# Reshaping an antibody interface with an ankyrin repeat protein

The starting antibody covered a patch of helices and loops on RF_1087, a putative ankyrin repeat protein from Rickettsia felis. This surface offered a glutamate, exposed backbone groups and flanking hydrophobic side chains. All structures and binding outcomes here were computed predictions, with no experimental measurements behind them.

Target sequence: MKRIIKKDQSSVINYINDQKLLHLAIRAGYKNIVEYLLKKGANPNIQNNNGETTLHFAAMNGCVRTIECLIKSGAIIDSFDKFERTPLELAINSGNTDAVKLFLQYEATIGNTLNQYLNILVKN

Starting antibody Fv, numbered sequentially along each chain: VH: QVQLVQSGAEVKKPGSSVKVSCKASGGTFSDLYAHWVRQAPGQGLEWIGRIVTILDTTNYNQKFKGRATITADKSTSTAYMELSSLRSEDTAVYYCARPDYDYGQVFPYWGQGTLVTVSS VL: QIQLTQSPSSLSASVGDRVTITCSASSSSYRFYWYQQKPGKAPKAWIYYVNKLMSGVPSRFSGSGSGTDYTLTISSLQPEDFATYYCQQLYLPLRTFGGGTKVEIK

Predicted complex (target, then binder):
Amino acid sequence: MKRIIKKDQSSVINYINDQKLLHLAIRAGYKNIVEYLLKKGANPNIQNNNGETTLHFAAMNGCVRTIECLIKSGAIIDSFDKFERTPLELAINSGNTDAVKLFLQYEATIGNTLNQYLNILVKN
Amino acid sequence: QVQLVQSGAEVKKPGSSVKVSCKASGGTFSDLYAHWVRQAPGQGLEWIGRIVTILDTTNYNQKFKGRATITADKSTSTAYMELSSLRSEDTAVYYCARPDYDYGQVFPYWGQGTLVTVSS
Amino acid sequence: QIQLTQSPSSLSASVGDRVTITCSASSSSYRFYWYQQKPGKAPKAWIYYVNKLMSGVPSRFSGSGSGTDYTLTISSLQPEDFATYYCQQLYLPLRTFGGGTKVEIK
């Protein structure tokens, strides 16, 4: 009890993570709130019930600013959700070309799904 | 199983250039990322630069900017590193390396190394 | 420019000894790796993401650290652990290696 009370900043960070406020902010598109929460120590690797991290959601939204902010804050680039999908695969499936290029710049792992996207890139 | 096979040893004069090759095989997209690292005799590892082949995007250690050029030929799954204006200090074993799919961005795959000797 | 100061540069130890190698970075990052290299051979990836062992690495090896200070520990040195160990920090896309620590078995 005393150690928890002594770490009021830790209690705020625990509340942010427990309530998945970072997931909510990303889903709502509130880019400034996302950056604020990360500066406050929000854990970018918290998984929801489907095993999805904030980077999975940012990849589906295709917001390059949010993706890069998450990666710079320690998001694991190749996290698997419960369907064994990575954030890169979600960016591909959502057609978010700029997000795909950013994940490749950060040397994201390539799966079999990327074969389809590579064929599109070659065609262009 | 990813394999990286490099070109053979080279002996060069100061002021010349060398171009080392690294052929990737085994596994899907084994040639997508290529890194170059060198090691002078008795010295530590030194990162030179990398290429993302599908984007043709390169990044270099500032120490080698202007002298190192990294390229790739996707049709042969081969990466190249060319170092110009060679000096005796460039005598080293040159390695290609590649990040893994499952271990973050660590280098589990390395070529056998290419000894480049620069002597007058 | 990122700097990694690795120490000691060399050490001698007996089989069974606990060995600790340190690496200090000029900037913090959790993307921190260790490599083992034996003479005449390419480096081998050993520890990734600070403290995760590569497949096949014996459990006597461990990694730790945060912020700017990182360590590799061998809990009970074995004859096959004679090698040079390098730390690496990643600031994507840039990479920096430490100067290496040569571990010599007495």
């Amino acid at each position: 009890m005393k150690r928890i009370i002594k770490k009021d900043q830790s209690s705020v960070i625990n509340y942010i993570n427990d309530q998945k406020l970072l997931h909510l902010a990303i889903r709502a598109g509130y880019k400034n709130i996302v950056e604020y929460l990360l500066k406050k120590g929000a854990n970018p690797n918290i998984q929801n019930n489907n095993g999805e991290t904030t980077l999975h959601f940012a990849a589906m939204n295709g917001c390059v600013r949010t993706i890069e902010c998450l990666i710079k804050s320690g998001a694991i680039i190749d996290s698997f959700d419960k369907f064994e999908r990575t954030p890169l695969e979600l960016a591909i499936n959502s057609g978010n070309t700029d997000a795909v290029k950013l994940f490749l710049q950060y040397e994201a792992t390539i799966g079999n799904t990327l074969n389809q996207y590579l064929n599109i890139l070659v065609k262009n | 199983q990813v394999q990286l096979v490099q070109s053979g040893a080279e002996v060069k004069k100061p002021g010349s250039s060398v171009k080392v090759s690294c052929k990737a095989s085994g596994g899907t997209f084994s040639d997508l990322y290529a890194h170059w690292v060198r090691q002078a005799p008795g010295q530590g590892l030194e990162w030179i630069g990398r290429i993302v082949t599908i984007l043709d995007t390169t990044n270099y250690n500032q120490k080698f900017k202007g002298r190192a050029t990294i390229t790739a030929d996707k049709s042969t799954s081969t990466a190249y590193m060319e170092l110009s204006s060679l000096r005796s200090e460039d005598t080293a074993v040159y390695y290609c390396a590649r990040p893994d799919y499952d271990y973050g961005q660590v280098f589990p795959y390395w070529g056998q190394g290419t000894l480049v000797t620069v002597s007058s | 420019q990122i700097q990694l100061t690795q120490s000691p540069s060399s050490l001698s130890a007996s089989v069974g000894d606990r060995v600790t190698i340190t690496c200090s970075a000029s900037s913090s990052s959790y993307r921190f790796y260790w490599y083992q290299q034996k003479p005449g051979k390419a480096p081998k990836a050993w520890i990734y993401y600070v403290n995760k062992l590569m497949s096949g690495v014996p459990s006597r090896f461990s990694g730790s650290g945060s912020g700017t200070d990182y360590t590799l520990t061998i809990s009970s040195l074995q004859p096959e652990d004679f090698a040079t160990y390098y730390c690496q920090q990643l600031y994507l896309p840039l990479r920096t290696f430490g100067g290496g620590t040569k571990v010599e078995i007495k």

Target E107 initially formed salt bridges with heavy-chain R50 and light-chain R95 and a hydrogen bond with heavy-chain H35.

## Candidate 1

Heavy-chain I54V and Q105N with light-chain L92F were a predicted loss for binding. The shorter valine gave up packing against target L118, the asparagine kept a hydrogen bond to the target E107 backbone, and the phenylalanine reached target Q105 as well as Y106. The antibody also shifted, so no single replacement could be blamed.

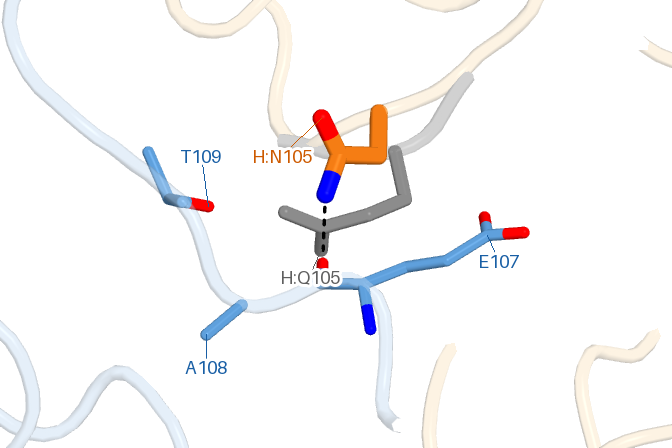
Heavy-chain Q105N near target E107, A108 and T109, with the old binder overlaid on the new pose (old side chain gray, new orange, target blue). In every panel, a dashed line is a polar contact in that particular model; the description keeps to bonds found in a majority of the models.

## Candidate 2

The variant with heavy-chain D102S, Q105S and P108A was expected to bind about as well as the starting design. Positions 102 and 108 had no stable target contact before or after. Serine 105 lost the bond to the target E107 backbone, perhaps offset by new hydrogen bonds elsewhere. The replacements were not kept.

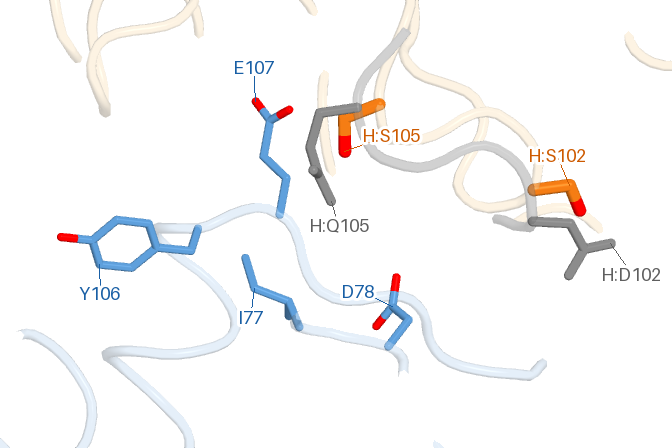
Heavy-chain Q105S and D102S with target I77, D78, Y106 and E107.

## Candidate 3

Heavy-chain Y33N with light-chain Y30I and R31V sharply reduced predicted affinity. All three original residues had hydrogen-bonded to the target backbone, at A108, A75 or I71. Isoleucine and valine side chains cannot make such bonds, a plausible cost, but the new complex was too uncertain to interpret.

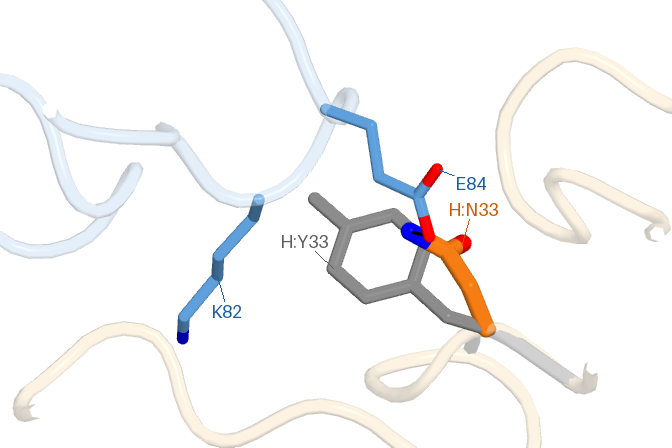
Heavy-chain Y33N with target K82 and E84, the old binder overlaid on the new pose.

## Candidate 4

By the model's reckoning, heavy-chain F29M, V52W and Y101T made a far weaker binder than the starting design. The rings at 29 and 101 had both rested against target I110, while the valine had grazed target L104. Lost aromatic packing or crowding by tryptophan may have mattered, although no reliable pose emerged.

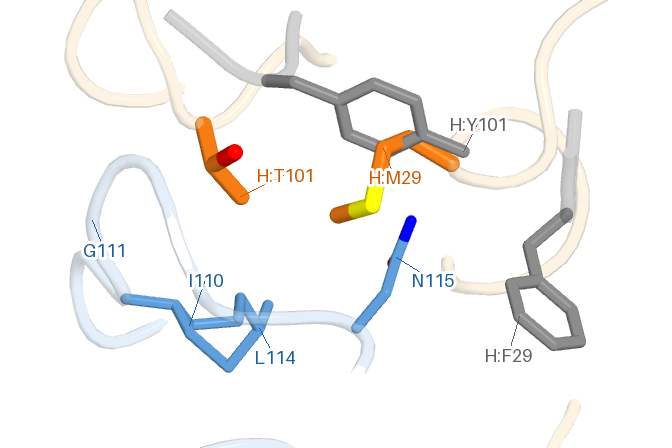
Heavy-chain Y101T and F29M with target I110, G111, L114 and N115, the old binder overlaid on the new pose.

## Candidate 5

Under heavy-chain Y33I, L55Y and Q105F, computed affinity fell steeply. The replacements removed side chains that had bonded to the backbone of target A108 and E107, and put a bulky ring where leucine had met target K101 and Q105. Nonpolar groups probably suited that backbone poorly, but the antibody could not be placed with confidence.

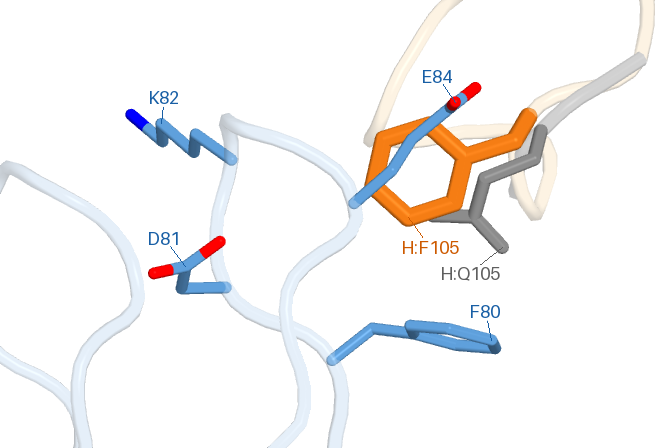
Heavy-chain Q105F with target F80, D81, K82 and E84, the old binder overlaid on the new pose.

## Candidate 6

With heavy-chain F29N, L32M and Y33R, the modelled interaction lost much of its strength. The phenylalanine and leucine had covered target I110, and the tyrosine had lain against target E107. Arginine might in principle pair with that glutamate, but the combination removed two aromatic rings and gave no trustworthy pose. The starting design remained the best design so far.

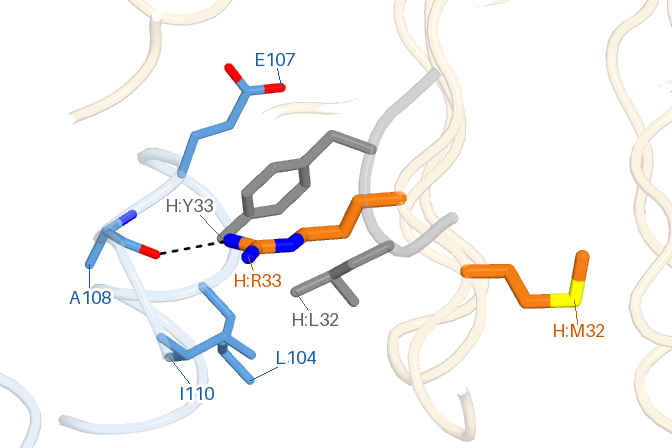
Heavy-chain Y33R and L32M with target L104, E107, A108 and I110.

## Candidate 7

Heavy-chain P99H was a predicted gain for binding. Proline had only brushed target E107, whereas histidine packed against it and formed a hydrogen bond. Giving the glutamate another polar partner probably helped, although packing elsewhere also rearranged. This replacement was carried forward.

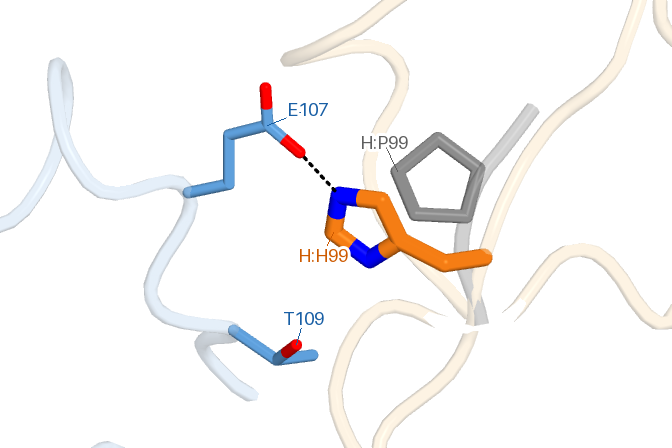
Heavy-chain P99H with target E107 and T109.

## Candidate 8

The variant with heavy-chain T28N and light-chain Y30M and Y49M was expected to bind less avidly than the best design so far. Position 28 lost its backbone hydrogen bond to target N112. Methionine 30 preserved packing against target G74, but methionine 49 lost a faint contact with target I76 and I77. These small losses may have added up.

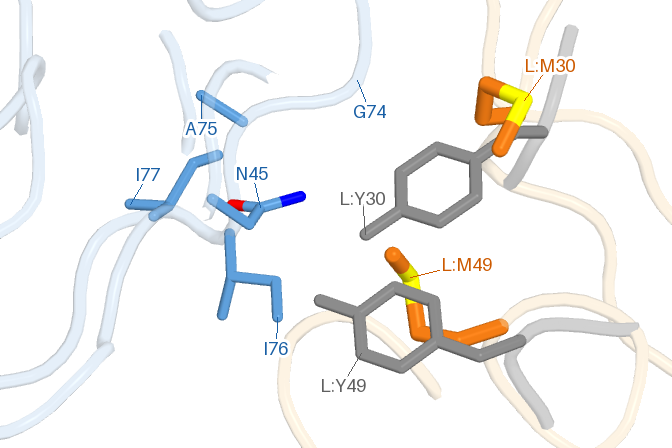
Light-chain Y30M and Y49M with target N45, G74, A75, I76 and I77.

## Candidate 9

Heavy-chain L32I and Y101N with light-chain L92W slightly enhanced predicted affinity. Position 32 moved its contact from target L118 to I110, and position 101 traded aromatic packing for a backbone hydrogen bond to target T109. Tryptophan spread across target I77, Y106 and E107, where leucine had met only Y106, and may have repaid the lost packing. All three replacements were retained.

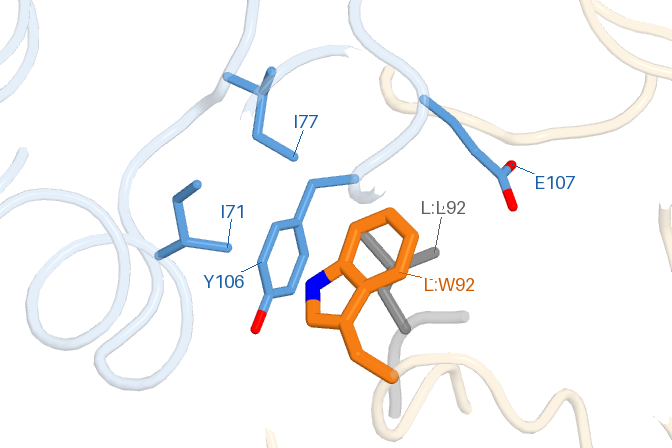
Light-chain L92W with target I71, I77, Y106 and E107.

## Candidate 10

The model judged the heavy-chain R50I, I54N and H99Q variant a weaker binder than the best design so far. Isoleucine 50 could not keep the salt bridge to target E107, although glutamine 99 still hydrogen-bonded there. As the antibody shifted, position 54 left target L118, N119 and V122 for Y117 and L121. Both the missing charge and the displaced packing were plausible causes.

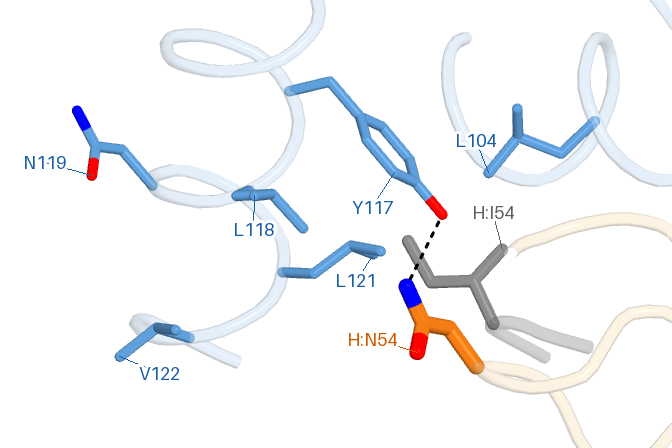
Heavy-chain I54N with target Y117, L118, N119, L121 and V122.

## Candidate 11

Under heavy-chain D100L, computed affinity held steady. Aspartate had hydrogen-bonded to the target I110 backbone, while leucine merely skimmed target T109 and I110. Renewed packing by heavy-chain F29 may have compensated. The replacement was not kept.

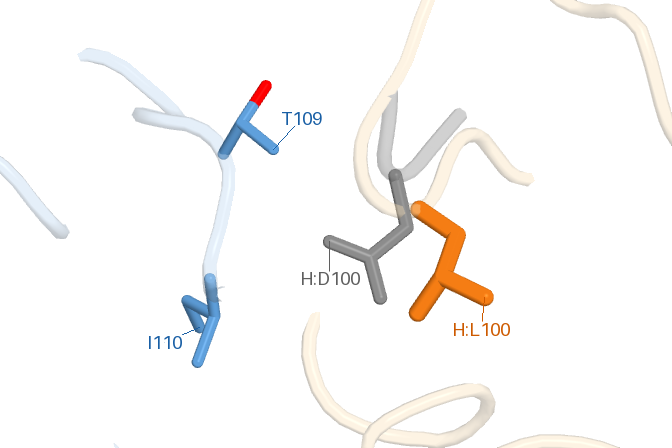
Heavy-chain D100L with target T109 and I110.

## Candidate 12

With heavy-chain D100S, the modelled interaction kept the strength of the best design so far. The bond to target I110 gave way to one between the serine's backbone and target T109. Tolerance of both serine and leucine suggested that the aspartate was dispensable, though it stayed in the design.

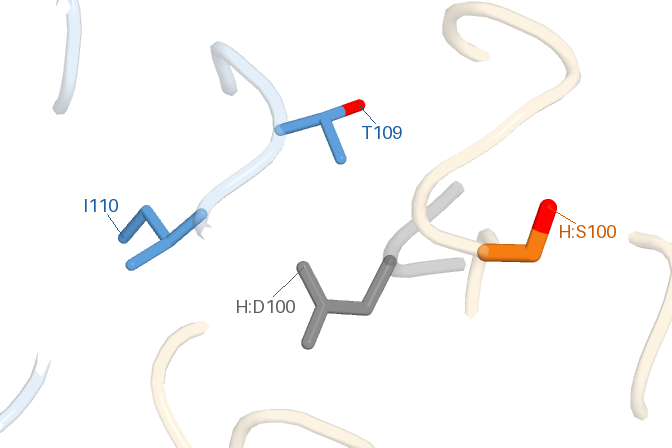
Heavy-chain D100S with target T109 and I110.

## Candidate 13

Heavy-chain Q105S with light-chain M54V and P93Q brought a predicted gain for binding. In a shifted pose, serine bonded to the side chain of target E107, where glutamine had bonded to its backbone. Light-chain Q93 and Y30 newly engaged target Y106, while light-chain position 54 still made no stable contact.

Heavy-chain Q105S had also appeared in the neutral candidate 2, so any benefit from it probably depended on its surroundings. All three replacements were carried forward.

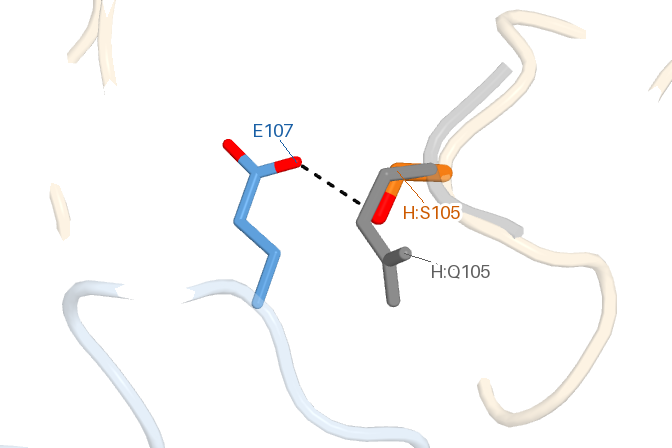
Heavy-chain Q105S with target E107, the old binder overlaid on the new pose.

## Candidate 14

The heavy-chain I54V, L55V and N101W variant was expected to bind far less avidly than the best design so far. Both valines still reached target V122 but lost L104, and position 55 also lost target Q105. Tryptophan packed against target G111 and N112, where asparagine had made only glancing contacts nearby. That addition apparently failed to offset the thinner hydrophobic packing, or carried a cost of its own.

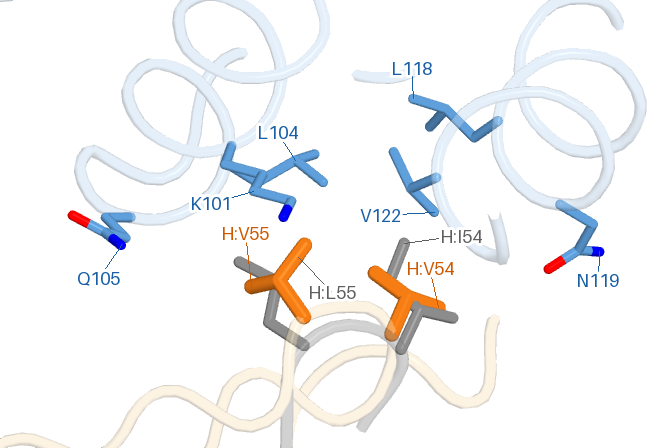
Heavy-chain L55V and I54V with target K101, L104, Q105 and V122.

## The final design and the target's preferences

Candidate 13 was the best overall and was predicted to bind far better than the start. It carried heavy-chain L32I, P99H, Y101N and Q105S, and light-chain M54V, L92W and P93Q.

Final sequence: VH: QVQLVQSGAEVKKPGSSVKVSCKASGGTFSDIYAHWVRQAPGQGLEWIGRIVTILDTTNYNQKFKGRATITADKSTSTAYMELSSLRSEDTAVYYCARHDNDYGSVFPYWGQGTLVTVSS VL: QIQLTQSPSSLSASVGDRVTITCSASSSSYRFYWYQQKPGKAPKAWIYYVNKLVSGVPSRFSGSGSGTDYTLTISSLQPEDFATYYCQQLYWQLRTFGGGTKVEIK

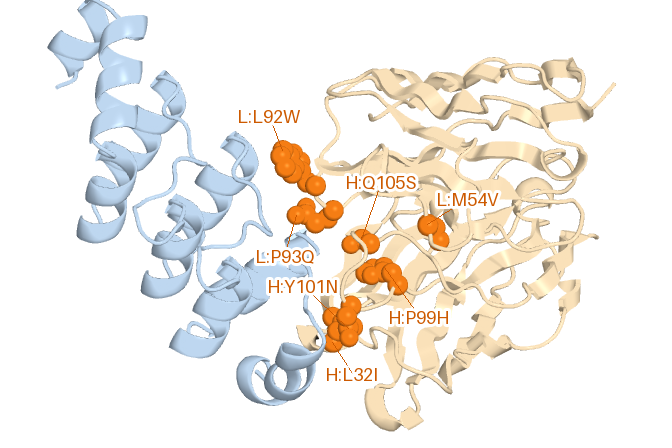
The final complex, with the target pale blue, the binder pale orange and side chains that differ from the start as orange spheres.

The predictions favored surrounding target E107 with positive charges and hydrogen-bond donors, finally supplied by heavy-chain R50 and S105 and light-chain R95. Heavy-chain P99H was the only replacement shown to help on its own, although the histidine was not among the final design's main contacts.

Around this polar center, they favored large aliphatic side chains at heavy-chain 54 and 55 against target L104 and V122, with heavy-chain Y33 spanning target L104 and E107. Light-chain Y30, W92 and Q93 covered target Y106 with two rings and an amide, while light-chain R31 and Y49 gave target D78 a salt bridge and a hydrogen bond.

They disfavored combinations that removed heavy-chain R50, shortened heavy-chain I54 or made it polar, or replaced light-chain Y30 with a nonaromatic residue. Every candidate lacking heavy-chain Y33 fared far worse. Each of these warnings came from grouped replacements, so the share owed to any one position remained an inference.